Editing a minibinder against a MarR family regulator

The target is a MarR family transcriptional regulator from Proteiniborus, or possibly one domain of it.

Target sequence: MKDEKLKELYPIFLEFVPLFHQKISSFFSNNDDNKYRCNKNQHKAIMVIGNMDKVTPTMLGKYLNLKKGSLTTLIDSLEKSNLLYRNMDLHDRRKTILKLTEEGKDYFHSKNKELENQLKSIFSVLEEEELNKFIDSFNNIVKTLKSV

The site is largely helical, a long hydrophobic surface bordered by polar and charged residues. A 75-residue minibinder lays two helices and a loop against it.

Starting binder: DDSSSSSSIQDFMEAMVLIMKLSALILREMKKEGGKEQAEKLFNMMKSDVDKMLDFFGPLPGGFSSDDLKKLYNQ

This is the structural model for those sequences.
């Protein structure tokens, strides 16, 4: 019966969830960088704008779970720090789109590079053959999940 | 490579979202089969990890949130 076959996943996930927490989750911790001195909400705003197209203040407020007043203060602080700017929508001048400055893009790319380096570091102890086997296994998991 | 880096990070995050969805469903089934305390402990650990991912990246692929994770676990 397929239900009993699926129970073979239970011991695997009993090990996987704690391992992910222990080994991988720390990659997503925001270790403050003195160069930009972004607080948690400033960091999240930059990452949202960097990862999405045509981010409006309303969209940003929803992602950050911030009310209008707190959101406006946050956007103003980031603009003052030269990390983002407001840009008018060409088709509706009342709409505002938030964009990263070059400094904001540098922050965004720096954080993505930190993640890449942490991933490279944790897997640097694997021989190339072992790394290839890991990649193949992971690809099979993703492929299977997309097919169901 | 900066352009490759951004695309590769999005692909990585998409895979992570799929894995987190699967994990929530497996933990839900474990809860139903008498492993409730252990499943809850592991689910809370996993939700903390999803919250960290959201804090680091902002939006996850498909708009996946820790509320979505909780819904899957409690179905």
């Amino acid at each position: 019966m397929k239900d009993e076959k699926l129970k073979e996943l239970y011991p695997i996930f009993l090990e996987f969830v704690p391992l992910f927490h222990q080994k991988i989750s720390s990659f997503f911790s925001n270790n403050d960088d003195n160069k930009y001195r972004c607080n948690k909400n400033q960091h999240k705003a930059i990452m949202v704008i960097g990862n999405m197209d045509k981010v409006t203040p309303t969209m940003l407020g929803k992602y950050l779970n911030l009310k209008k007043g707190s959101l406006t203060t946050l956007i103003d602080s980031l603009e003052k720090s030269n990390l983002l700017y407001r840009n008018m929508d060409l088709h509706d001048r009342r709409k505002t789109i938030l964009k990263l400055t070059e400094e904001g893009k540098d922050y965004f790319h720096s954080k993505n590079k930190e993640l890449e380096n942490q991933l490279k570091s944790i897997f640097s102890v694997l021989e190339e053959e072992e790394l290839n086997k890991f990649i193949d296994s992971f690809n099979n998991i993703v492929k299977t999940l997309k097919s169901v | 490579d900066d352009s490759s880096s951004s695309s590769s990070i999005q692909d990585f995050m998409e895979a992570m979202v799929l894995i987190m969805k699967l994990s929530a469903l497996i933990l839900r089934e474990m809860k139903k089969e008498g492993g409730k305390e252990q499943a809850e402990k592991l689910f809370n650990m996993m939700k903390s990890d999803v919250d960290k991912m959201l804090d680091f990246f902002g939006p996850l692929p498909g708009g996946f949130s820790s509320d979505d994770l909780k819904k899957l676990y409690n179905q």

Binding was never measured, so every structure and outcome here is a computed prediction. Each round is compared with the parent sequence, the best design up to that point. Edits always refer to the binder.

Round 1. What do I9Y, Q38W and M45S do to the starting binder?

Prediction: It is expected to bind far more weakly. In the parent sequence, Ile9 lies against target Asn112 and Leu115, Gln38 against target Leu14, and Met45 against target Val17, Pro18 and His21. The variant cannot be placed reliably, so its contacts offer no explanation.

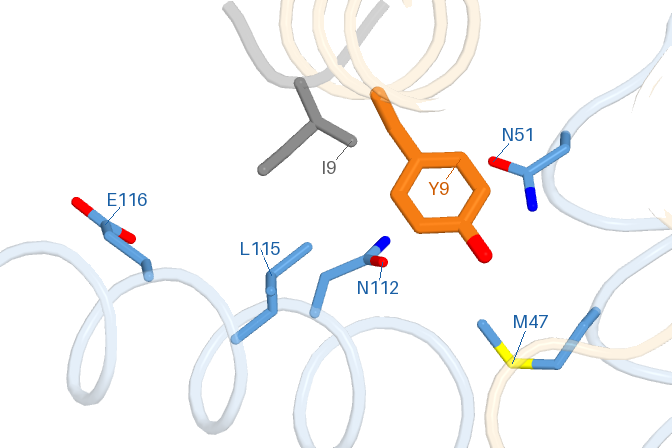
I9Y near target Asn112, Leu115 and Glu116, with the old side chain gray, the new one orange and target residues blue. Here and below, any dashes link polar atoms that lie close in one sampled model; only those that persist from model to model count as bonds in the text.

Round 2. How do D2E, I26V and P59V fare?

Prediction: This design is predicted to bind more tightly and becomes the parent sequence. Binder Glu2 makes no lasting contact. In the first helix, Val26 keeps target Leu9 and Phe13 but loses Tyr10; in the loop, Val59 keeps target Val48, Met52 and Tyr63 but loses Asn51. These contacts do not explain the gain.

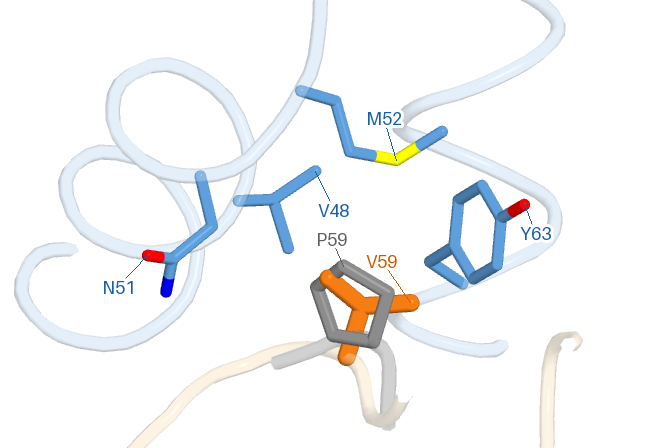
P59V beside target Val48, Asn51, Met52 and Tyr63.

Round 3. What follows from F12L and L54Q?

Prediction: Modelled binding is about the same, and neither edit is kept. Binder Phe12 rests on target Phe28 and Leu119, whereas Leu12 only grazes Leu119. Binder Met16 now reaches target Phe28, perhaps compensating. Binder position 54 stays peripheral.

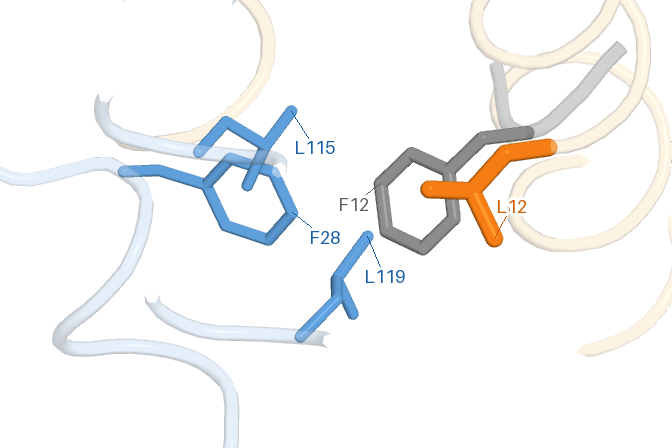
F12L with target Phe28, Leu115 and Leu119.

Round 4. What happens with S6D and L42A?

Prediction: Tighter binding is predicted, and both edits enter the parent sequence. Binder Ser6 only brushes target Phe108, but Asp6 hydrogen-bonds to target His109 and Asn112, both suitable donors for a carboxylate. In the second helix, Ala42 keeps target Val17 while giving up Leu14 and Pro18. The new bonds plausibly help, though neither edit is tested alone.

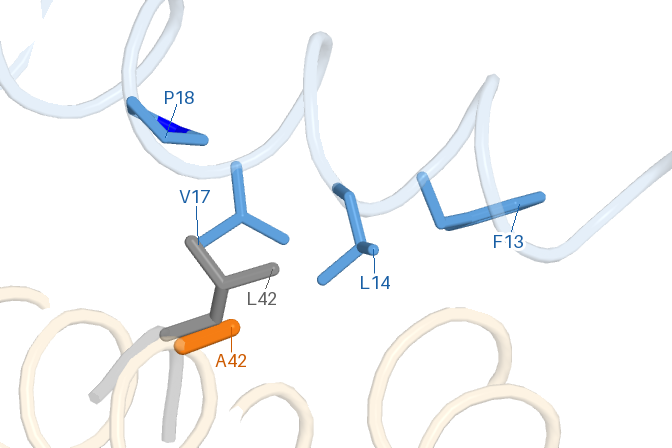
L42A facing target Leu14, Val17 and Pro18.

Round 5. How does the binder respond to I9V and D49E?

Prediction: It is predicted to bind more weakly. The smaller binder Val9 loses target Glu116. Binder Asp49 hydrogen-bonds to target His21 and Ser25; the longer Glu49 keeps only the His21 bond and leaves target Phe20. Either change in length may spoil the fit.

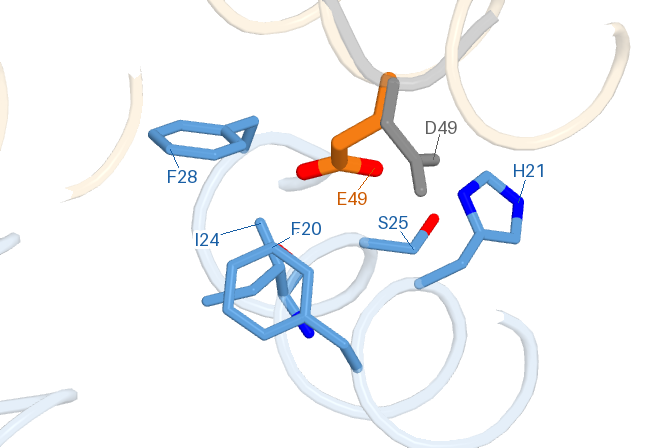
D49E among target Phe20, His21, Ile24 and Ser25.

Round 6. What is the effect of E2A, L18F and M45R?

Prediction: Computed binding weakens. Binder Ala2 and Phe18 retain target His109 and Leu145, respectively. Binder Arg45, however, loses target Val17 and only skims Pro18 and His21, suggesting that a charge suits this largely nonpolar patch less well than methionine.

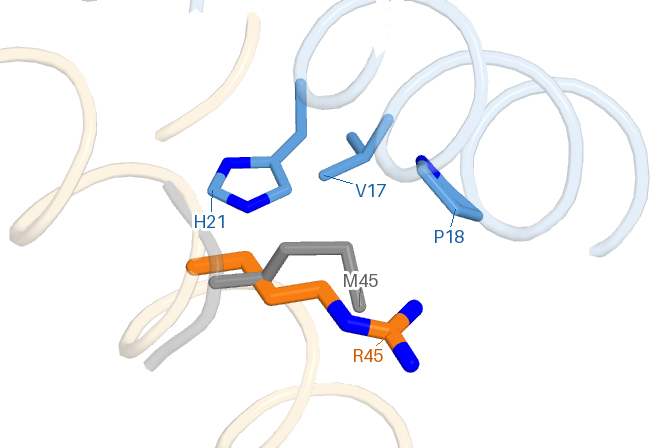
M45R near target Val17, Pro18 and His21.

Round 7. Where do F12N, E33K and M45K lead?

Prediction: The variant is expected to bind much more weakly. Its pose shifts, and binder Asn12 loses the hydrophobic cluster of target Phe28, Leu115 and Leu119. Reversing the charge of binder Glu33 removes its salt bridge to target Lys7, while binder Lys45 hardly reaches the target. All three edits could contribute.

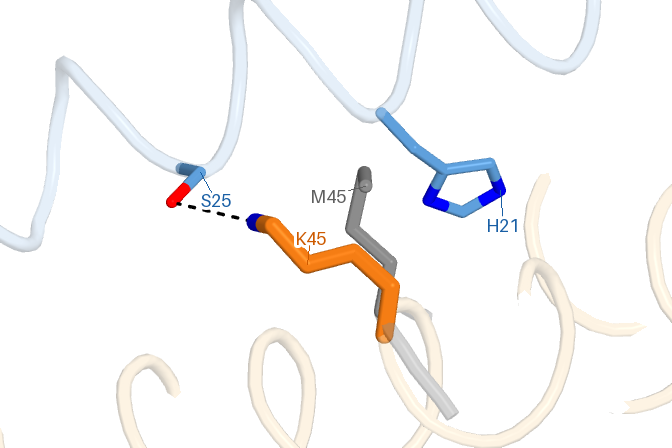
M45K near target His21 and Ser25, with the old binder laid onto the new pose.

Round 8. What about the neighbouring edits D55Y and F56L?

Prediction: Together they are predicted to weaken binding. In the second helix, Tyr55 gains a hydrogen bond to target Asn30 but forfeits aspartate's salt bridges to target Lys40 and Lys44. Binder Leu56 keeps target Phe28 and Leu115 but loses Lys111. The missing charge or ring may outweigh the new contacts.

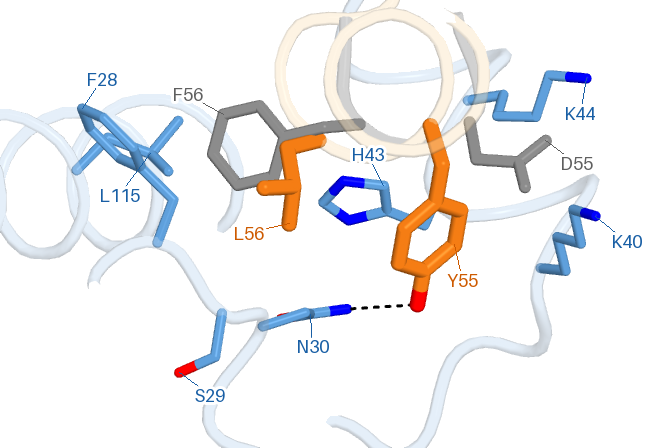
D55Y and F56L with target Phe28, Asn30, Lys40 and Lys44.

Round 9. How do M30D and G58S affect the design?

Prediction: It is modelled as binding far more weakly. Binder Met30 covers target Tyr10 and Leu14; Asp30 loses the leucine and puts a charge beside a nonpolar surface, which is probably costly. In the loop, Ser58 hydrogen-bonds to the backbone of target Lys44, but binder Phe57 loses its backbone bond to target Asn51.

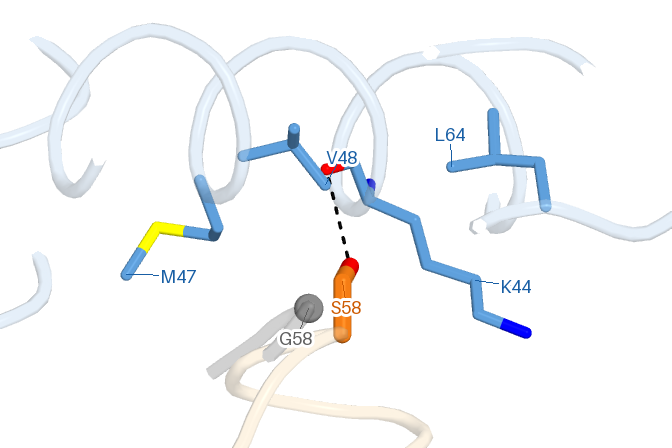
G58S beside target Lys44, Met47 and Val48.

Round 10. What comes of D6S, M46F and V59P?

Prediction: Much weaker binding is predicted. Binder Ser6 loses the hydrogen bonds to target His109 and Asn112. Binder Phe46 adds target Phe20 and binder Pro59 adds target Val48, so extra contacts need not mean improvement. Reversing two retained edits may be responsible, as may the bulkier Phe46.

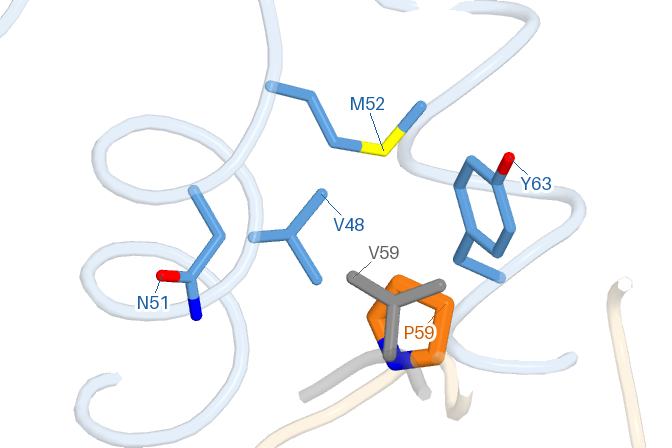
V59P with target Val48, Met52 and Tyr63.

Round 11. What if the edits are D6A and D49N?

Prediction: The design is expected to bind more weakly. Binder Ala6 cannot form the side-chain bonds to target His109 and Asn112. Binder Asn49 still hydrogen-bonds to target His21, but no longer to Ser25. This again suggests a role for binder Asp6 without isolating it.

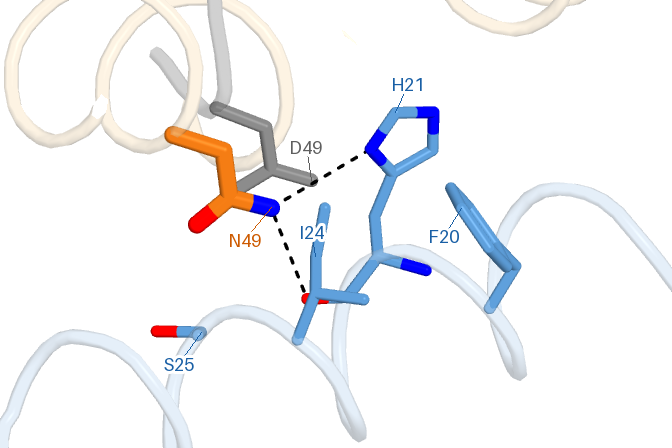
D49N near target His21, Ile24 and Ser25.

Round 12. How do V26I and D49A compare with the parent sequence?

Prediction: Computed binding is essentially unchanged, and the parent sequence stays. Binder Ile26 keeps target Phe13 but loses Leu9. Binder Ala49 gives up aspartate's hydrogen bonds and nestles against target Phe20 and Ile24, while binder Ser48 takes over bonding to target His21. That exchange may offset the loss.

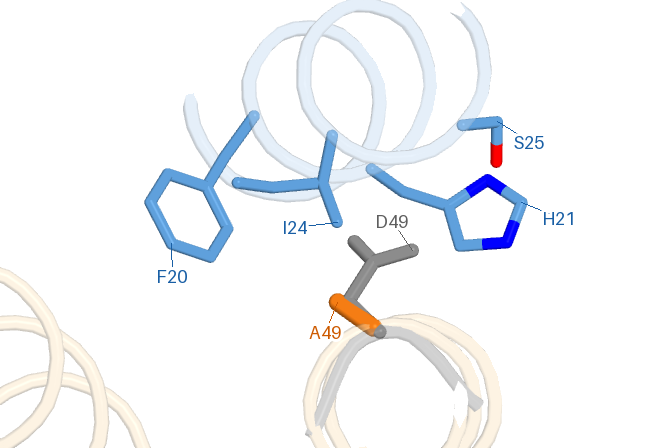
D49A beside target Phe20, His21 and Ile24.

Round 13. What do E33Q and V59Y bring?

Prediction: The pair gives weaker predicted binding. Neutral binder Gln33 stays against target Lys7 and Tyr10 but cannot make the salt bridge. Binder Tyr59 meets target Met52 and Tyr63 just as valine does, while nearby binder Phe57 loses its backbone bond to target Asn51. Either loss could matter.

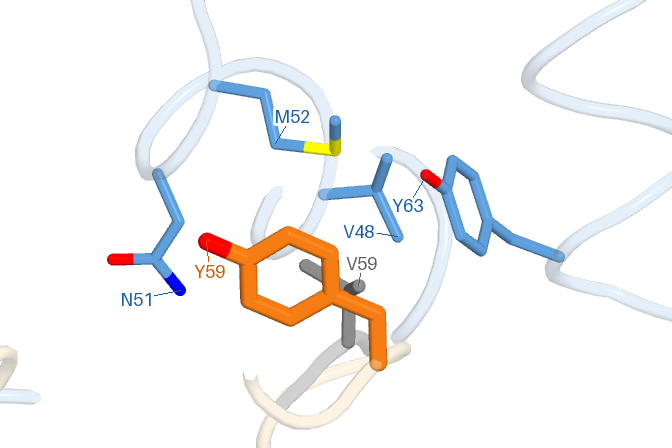
V59Y with target Asn51, Met52 and Tyr63.

Round 14. What results from M13R and F56Y?

Prediction: The binder is predicted to bind more tightly, and both edits join the parent sequence. Binder Arg13 hydrogen-bonds to target Asn51, which methionine only brushes. Binder Tyr56 preserves the contacts with target Phe28, Lys111 and Leu115 and adds a hydrogen bond to the Lys111 backbone. Both may help by adding polar bonds without sacrificing packing.

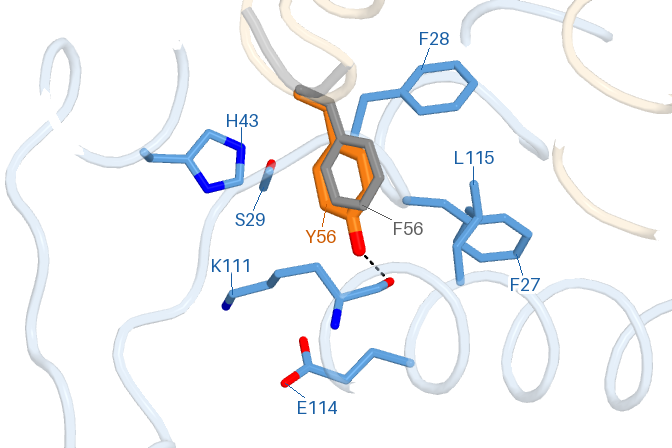
F56Y among target Phe28, His43, Lys111 and Leu115.

Round 15. How do E2D, F12Y and M53K turn out?

Prediction: Modelled binding is far weaker. Binder Asp2 keeps target His109, but binder Tyr12 loses target Phe28. Binder Lys53 hydrogen-bonds to target Ser25 while remaining against Phe28. Bringing a hydroxyl and a charge to this hydrophobic cluster may cost more than the new bonding repays.

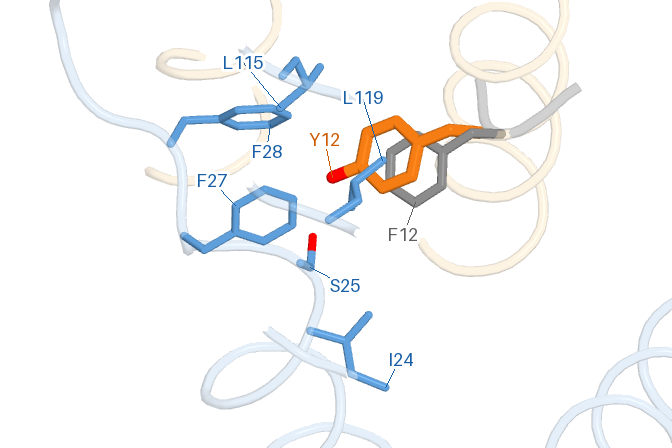
F12Y near target Phe28, Leu115 and Leu119.

Round 16. What changes with A42G and F57W?

Prediction: This variant is expected to bind more weakly. Binder Gly42 nearly loses target Val17, and glycine tends to destabilize helices. Binder Trp57 retains phenylalanine's contacts with target Phe28, Leu115 and Asn51, so its extra bulk brings no evident benefit.

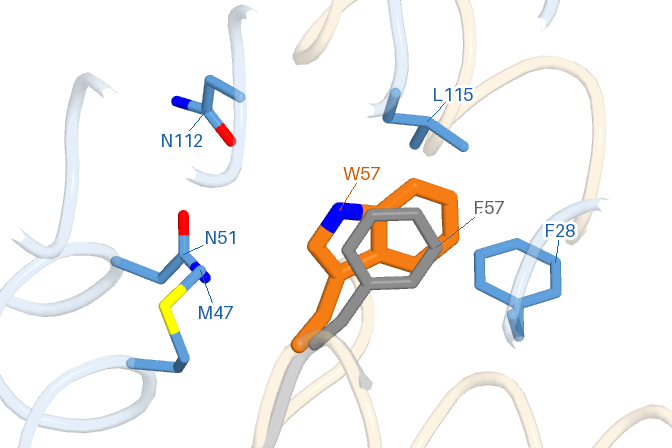
F57W beside target Phe28, Asn51 and Leu115.

Round 17. What is the outcome of F12Q and Y56E?

Prediction: The design is predicted to bind much more weakly. Binder Gln12 retains only a glancing contact with target Leu119. Binder Glu56 keeps target Phe28 and His43 but loses Lys111 and Leu115. Replacing both rings with polar chains probably leaves the hydrophobic cluster poorly covered.

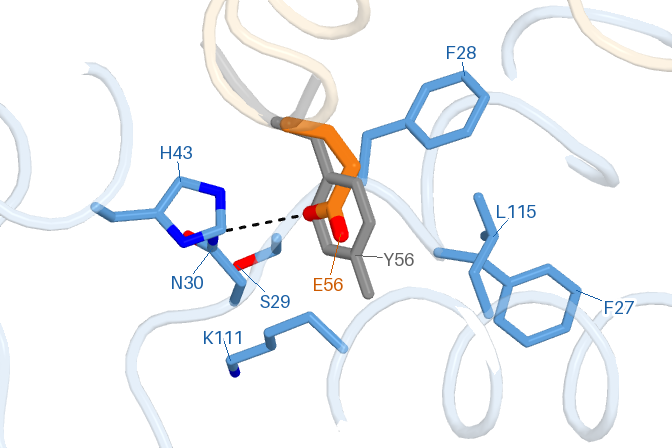
Y56E with target Phe28, His43, Lys111 and Leu115.

The best design comes from round 14 and carries D2E, S6D, M13R, I26V, L42A, F56Y and P59V. It is predicted to bind far more tightly than the starting binder, with a confidently modelled interface.

Final binder: DESSSDSSIQDFREAMVLIMKLSALVLREMKKEGGKEQAEKAFNMMKSDVDKMLDYFGVLPGGFSSDDLKKLYNQ

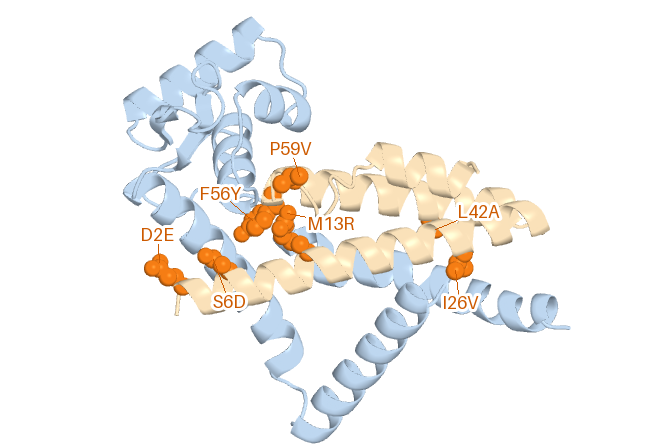
The final complex, with the target pale blue, the binder pale orange and side chains that differ from the start as orange spheres.

Because edits always come in groups, the preferences of single positions are inferences. The predictions favor hydrophobic cover for the cluster of target Phe28, Leu115 and Leu119, supplied by binder Ile9, Phe12, Met53, Tyr56 and Phe57. Leucine appears tolerable at position 12. Binder Met30 and Met45 extend the nonpolar contact over target Leu14, Val17 and Pro18, while the compact binder residues Ala42 and Val59 seem sufficient at their positions.

Around this core, the predictions favor matched polar partners: binder Asp6 for target His109 and Asn112, binder Arg13 for target Asn51, and binder Glu33 and Asp55 for the target's lysines. Binder position 49 appears to accept aspartate or alanine, whereas glutamate and asparagine occur only in designs with weaker predicted binding. The predictions argue against polar side chains at binder position 12, charges at 30, 45, 53 or 56, glycine at 42, and removing the acids at 6, 33 and 55.